# Recognition of a DUF3887 domain-containing protein by a minibinder

The target was a DUF3887 domain-containing protein from Fibrobacter.

Target sequence: MKFLRSLLYVLLMAFVCHAGEVADKQMDKVEKFLKKSKYKEAATALLDYGLNMADEQKVVGVTQYAGYFEKFVKQHGKVLNHTKLRTRRLSKAYDETVYQINCEKSAWLIVIKEYVSPNGKSEFSELRVLTEEDVFKYYDKK

Starting binder: MPFNFKNLLKFTPIVKRIAKEFGVTLEEVVEVAVANIDLEHTTGEEVEKRLTAYVKEWKAANS

In silico complex, binder last:
Amino acid sequence: MKFLRSLLYVLLMAFVCHAGEVADKQMDKVEKFLKKSKYKEAATALLDYGLNMADEQKVVGVTQYAGYFEKFVKQHGKVLNHTKLRTRRLSKAYDETVYQINCEKSAWLIVIKEYVSPNGKSEFSELRVLTEEDVFKYYDKK
Amino acid sequence: MPFNFKNLLKFTPIVKRIAKEFGVTLEEVVEVAVANIDLEHTTGEEVEKRLTAYVKEWKAANS
Repeated sequence: MKFLRSLLYVLLMAFVCHAGEVADKQMDKVEKFLKKSKYKEAATALLDYGLNMADEQKVVGVTQYAGYFEKFVKQHGKVLNHTKLRTRRLSKAYDETVYQINCEKSAWLIVIKEYVSPNGKSEFSELRVLTEEDVFKYYDKK
Repeated sequence: MPFNFKNLLKFTPIVKRIAKEFGVTLEEVVEVAVANIDLEHTTGEEVEKRLTAYVKEWKAANS
């Protein structure tokens, strides 16, 4: 019985401590749309996850990030896949996840910071789209 | 201005004012901004100044 109860605790802790799981699911959707050159849909998929925005804020945000995605795909080539480089706990309520978007010519990054509220819901705190040059900064800092 | 909720709250009113001033859509103003301004590294005050000038020029060229 001790082994089974200990195993249950490990499974429960894994569920509770699985930082970045919602971001991972959204990034799969983003990759799918980016491969199809559906930049507004990719931006919508990214921004719909957990962030409560007014309609006009959503139009502005989606249009802005669709534009960034189009520029980056033109610069770096077609999206092939993505890799999660890391997830780290910045504090009890904030997580940071870094995704590398691998393209035909080079790579670029999406960095997502999440606020996990006391009621367990995750929302965007910050989203950044970074260049290949910034990738080197992330590797150097470990 | 990096993308985050605080900066989106600042950027949206700027876009709305410019769209109203020149009689264009929110999307058109944002598209002009993305094409001409490095929004990640430009302050809100400078964004409004430069974006107003770009939209004015764009509108004049397309009239």

Each binding outcome below was computed from the interface of a predicted structure, and nothing was measured.

## The two helices

The first variant combined L9R, H41R and T43D, and its predicted affinity was maintained. Binder position 9, in helix 1, only grazed target Gln57 as either leucine or arginine, while loop positions 41 and 43 made no lasting contact. A salt bridge from binder Glu40 to target Arg128 disappeared without evident cost. The starting design remained the parent.

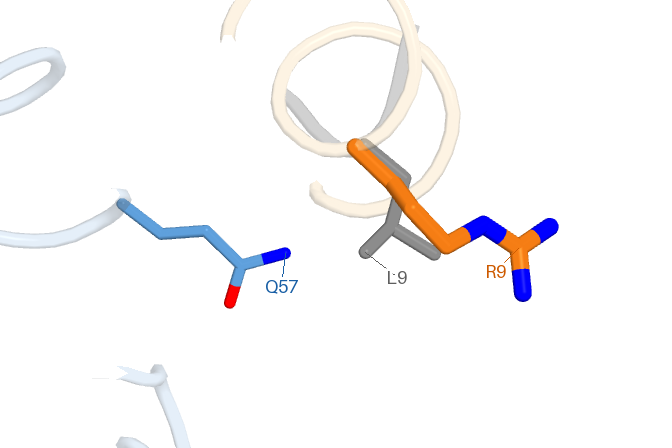
L9R beside target Gln57, with the old side chain gray, the new one orange and target residues blue. Each close-up shows one of several predicted models, with close polar atoms joined by dashes; a bond that most other predictions lack is treated as absent in the text.

For V30E with A35I, the predicted binding outlook was strongly negative. In helix 2, binder Val30 had rested against target Val60, Thr63 and Gln64, whereas Ala35 merely brushed target Lys71. The variant could not be placed reliably. Burying a charge at position 30 was the likelier cause, although the changes were not separated.

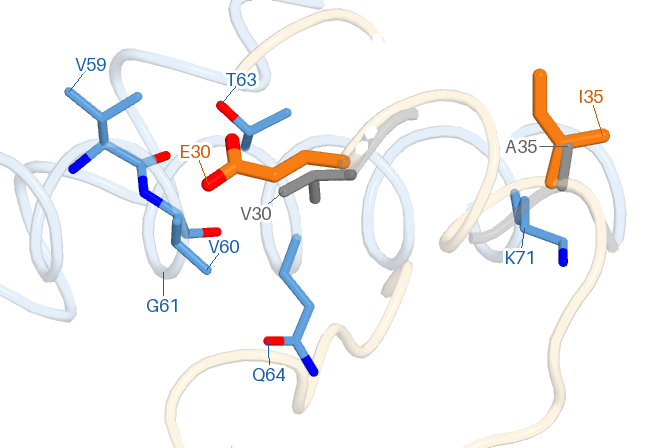
V30E and A35I laid onto the parent's pose, near target Val60, Thr63, Gln64 and Lys71.

## The N-terminal segment and its surroundings

With N4T, F5P and L9R, the modelled interface was better than the parent's. Binder Thr4 kept the asparagine's contact with target Glu126 and added Ser125. Where binder Phe5 had touched target Met53, proline met Leu51, Phe124 and Ser125. Position 9 stayed peripheral, but binder Phe3 gained target Gly61 and Gln64, and binder Thr12 gained target Val60. Threonine and proline both restrict the backbone, and together they may have settled this segment along the target's strand. This variant became the parent.

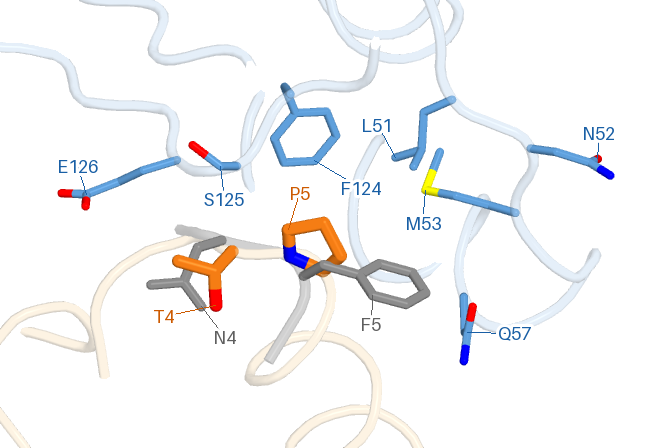
F5P and N4T with target Leu51, Met53, Phe124, Ser125 and Glu126.

Predicted binding went down with T4N and E27Q. The restored binder Asn4 only skimmed target Ser125 and Glu126, and binder Thr12 lost target Val60. In helix 2, Gln27 lay against target Val59 just as glutamate had. The contacts thus suggested a preference for threonine at position 4, without excluding an effect of the lost charge.

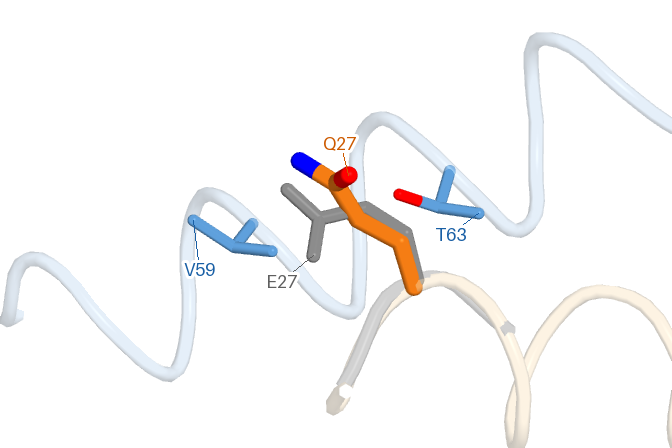
E27Q beside target Val59 and Thr63.

The P2R and E40V variant was predicted to be a far weaker binder than the parent. Binder Pro2 had grazed target Glu126; arginine instead lay against target Arg128. Binder Val40 gave up the glutamate's salt bridge to that same residue, and binder Phe3 and Thr12 lost contacts. Replacing an acidic neighbour of target Arg128 with a basic one plausibly hurt.

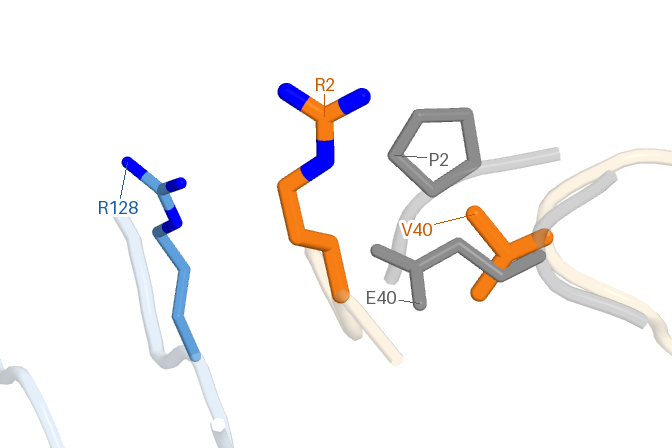
P2R and E40V around target Arg128, with the parent laid onto the new pose.

With F3V and L39S, computed affinity decreased sharply. Binder Phe3 had nestled among target Leu47, Gly61, Gln64, Tyr65, Phe124 and Leu127, forming a backbone hydrogen bond with the last. Valine reached only target Gln64 and Tyr65, and the hydrogen bond shifted to Tyr65. In the binder's loop, Ser39 lost the leucine's contact with target Gln64. Both smaller side chains probably left space unfilled.

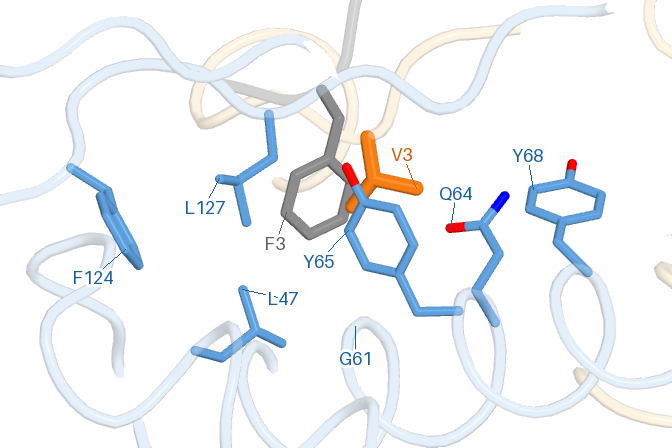
F3V among target Leu47, Gln64, Tyr65, Phe124 and Leu127.

The modelled outlook for F3R, L26H and V30T was strongly negative. No dependable bound arrangement emerged. All three changes made hydrophobic contacts more polar: binder Phe3 in its pocket, Leu26 against target Glu56 and Val59, and binder Val30 against the target's helix. Their separate costs remained unknown.

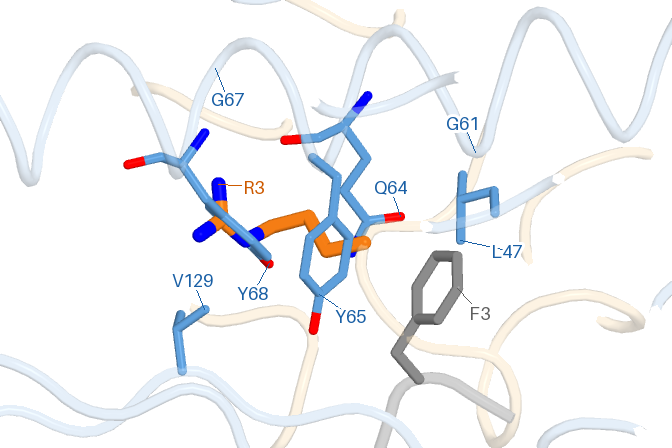
F3R laid onto the parent's pose, near target Leu47, Gly61, Gln64 and Tyr65.

## The helical face and adjoining loop

With R9I, K16R and L26P, the predicted interface was about equal to the parent's, which was retained. Binder Ile9 still grazed target Gln57. Binder Arg16 preserved the lysine's salt bridge to target Glu56, though not its packing, and binder Pro26 let go of target Glu56 and Val59. The packing at position 26 therefore appeared dispensable.

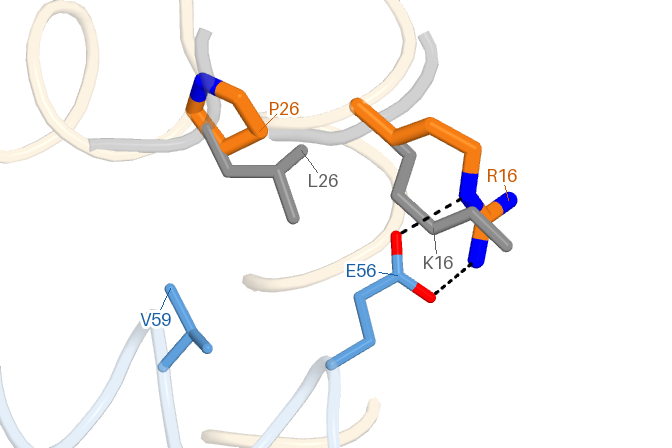
K16R and L26P beside target Glu56 and Val59.

Expected binding fell steeply with R9Q and V30P. Binder position 9 remained marginal, while Pro30 kept target Thr63 and Gln64 but lost Val60. Farther away, binder Phe3 lost target Leu47 and Leu127, including the backbone hydrogen bond. Proline may have distorted helix 2 enough to shift the whole binder.

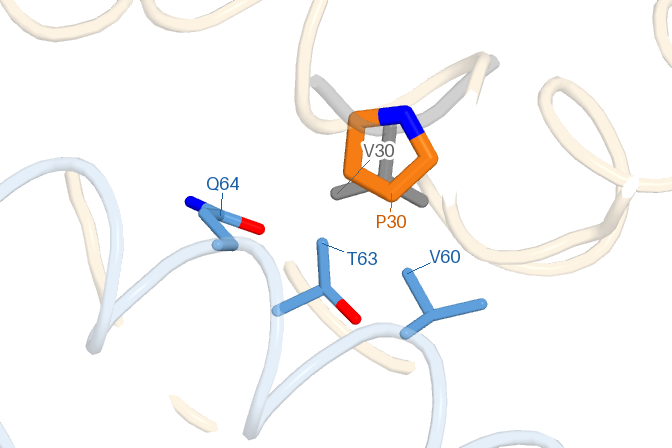
V30P against target Val60, Thr63 and Gln64.

Set against the parent, the F3M, E31Q and E40D variant was a weaker predicted binder. Binder Met3 retained target Leu47, Gly61, Tyr65 and the backbone hydrogen bond, but not the packing against target Gln64, Phe124 and Leu127. A flexible hydrophobic chain seemed only a partial substitute for the ring. Binder position 31 still brushed target Thr63, while the shorter binder Asp40 lost the salt bridge to target Arg128.

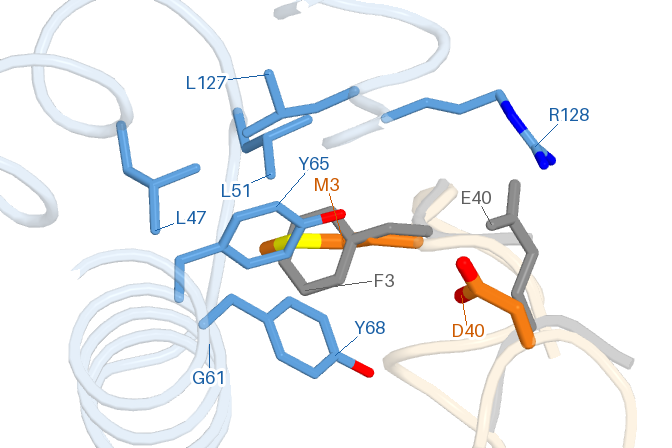
F3M and E40D with target Leu47, Tyr65, Leu127 and Arg128.

The R9V and L39Y variant's predicted affinity decreased greatly. Binder position 9 stayed peripheral, and Tyr39 added target Tyr68 to the leucine's contact with Gln64. However, binder Thr4, Pro5 and Thr12 lost target Ser125, Phe124 and Val60, respectively. Accommodating the larger ring may have loosened the fit elsewhere.

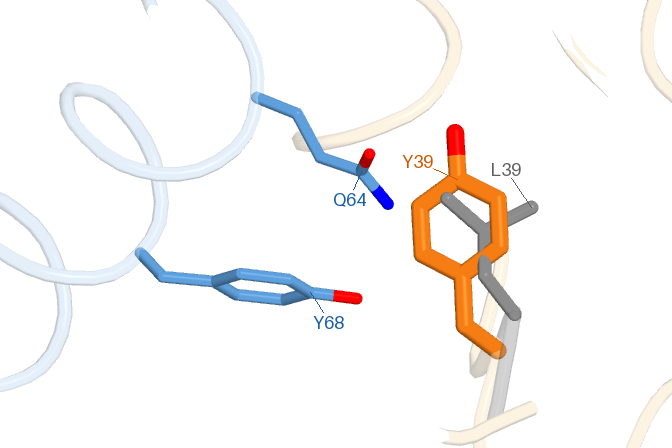
L39Y beside target Gln64 and Tyr68.

For R9E, L26F and L39I, the computed outlook was very poor. The binder found no reliable placement, so contacts could not explain the result. In the parent, Arg9 had skimmed target Gln57, and the two leucines had leaned on target Glu56, Val59 and Gln64.

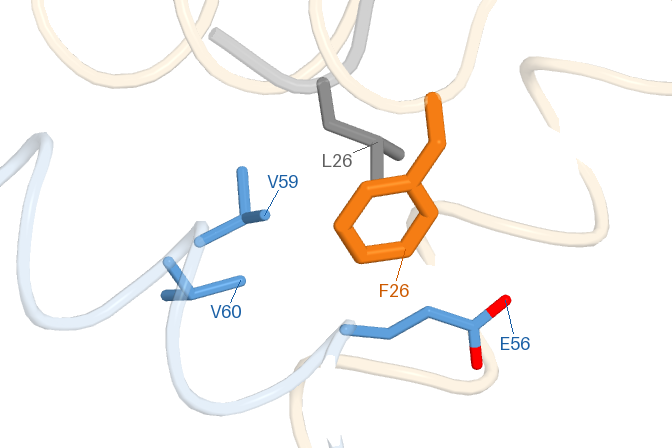
L26F with target Glu56, Val59 and Val60.

## The pocket between helix and strand

With F3Q, L8N and E31Y, the modelled interface was far worse than the parent's. Binder Gln3 kept the backbone bond to target Leu127 and added a hydrogen bond to Gln64, but packed only against target Tyr65. Binder Asn8 scarcely reached target Gln57, Val60 and Gly61, which leucine had covered, and binder position 31 remained marginal. Hydrogen bonding apparently could not repay the lost hydrophobic burial.

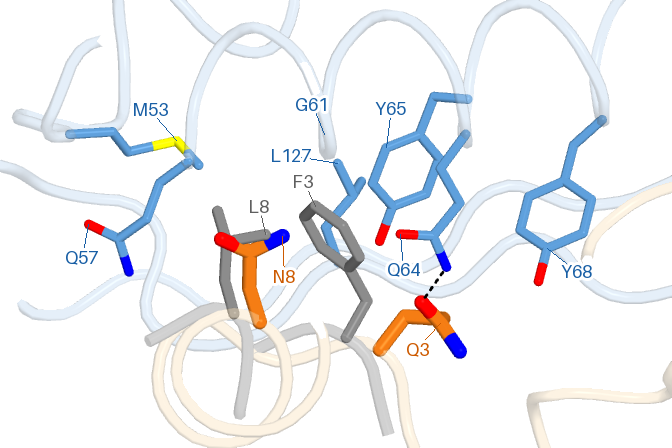
F3Q and L8N with target Gln57, Gly61, Gln64, Tyr65 and Leu127.

Predicted binding dropped sharply with P2F, F3H and E40L. Binder His3 hydrogen-bonded to target Gln64 and Tyr65 but lost most pocket contacts, suggesting that a polar ring fitted poorly. Binder Phe2 gained target Arg128, while binder Leu40 traded the salt bridge for contact with target Tyr68. Either could also have contributed.

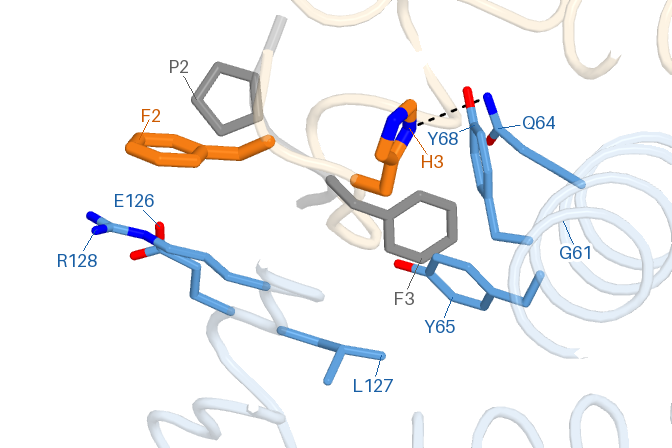
F3H and P2F near target Gln64, Tyr65, Leu127 and Arg128.

The F3L, R9F and L39Y variant was modelled as a much weaker binder. Binder Leu3 kept only target Tyr65, and position 9 still grazed target Gln57. Binder Tyr39 exchanged target Gln64 for Tyr68. Hydrophobicity alone seemed insufficient in the pocket, although L39Y had already accompanied a large decline.

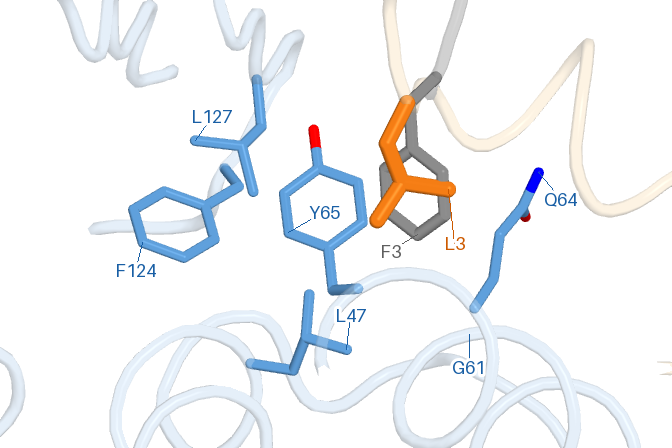
F3L among target Leu47, Tyr65, Phe124 and Leu127.

With F3G, R9Q and L26F, expected affinity decreased greatly. No trustworthy complex was obtained. Glycine removed the binder's pocket-filling side chain entirely, a plausible cause, but each of the other changes had also appeared in a much poorer variant.

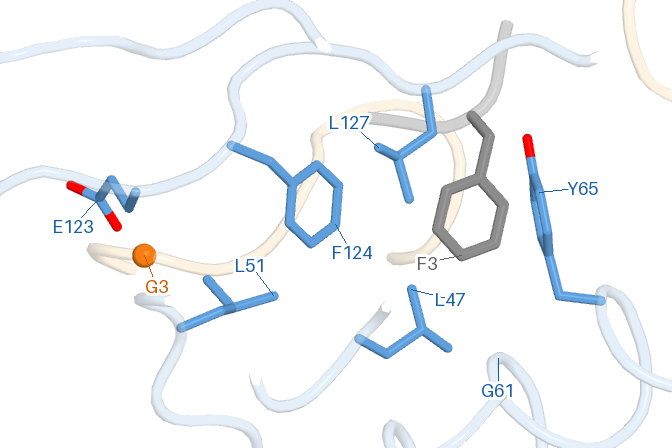
F3G laid onto the parent's pose, among target Leu47, Tyr65, Phe124 and Leu127.

## The middle of helix 1

For F11L with P13E, the predicted binding outlook was positive. Binder Leu11 rested on target Val60 as phenylalanine had, and position 13 made no lasting contact before or after. Binder Leu8 and Leu26 lost target Gln57 and Val59, respectively, while binder Glu40 no longer sat near the like-charged target Glu126. The contacts did not clearly explain the gain; reduced repulsion or a more regular helix without proline may have helped. Both changes were kept.

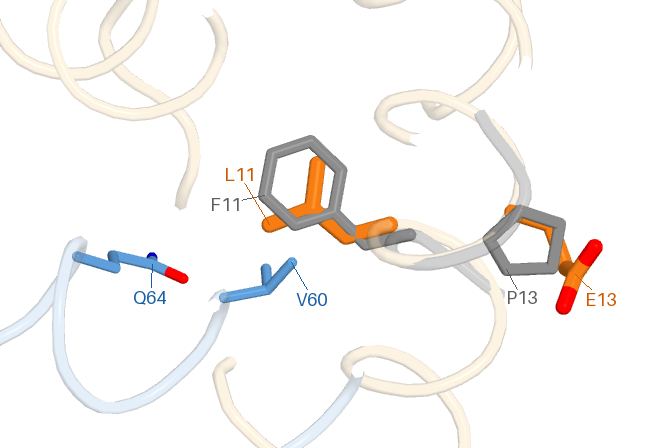
F11L and P13E with target Val60 and Gln64.

## The interface as a whole

That last variant was the best overall. It carried N4T, F5P, L9R, F11L and P13E, and was predicted to bind far better than the starting design.

Final binder: MPFTPKNLRKLTEIVKRIAKEFGVTLEEVVEVAVANIDLEHTTGEEVEKRLTAYVKEWKAANS

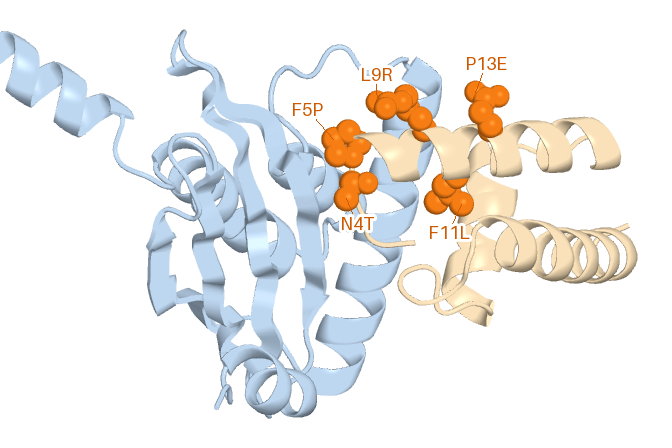
The final complex, with the target pale blue, the binder pale orange and side chains that differ from the start as orange spheres.

The predictions favored phenylalanine at binder position 3, filling the pocket between the target's helices and strand while its backbone paired with target Leu127. Beside it, they favored binder Thr4 and Pro5 along target residues 124 to 126. Binder Leu8, Leu11, Thr12, Val15 and Val30 supplied compact, largely nonpolar side chains around target Val60, and binder Val34 and Leu39 extended the packing to target Gln64. Either lysine or arginine at binder position 16 paired with target Glu56.

The predictions disfavored every variant that replaced binder Phe3 or Leu39, put a polar residue or proline at position 30, or removed Glu40, although these changes always came with others. Extra contacts at the rim did not make up for a loosened pocket.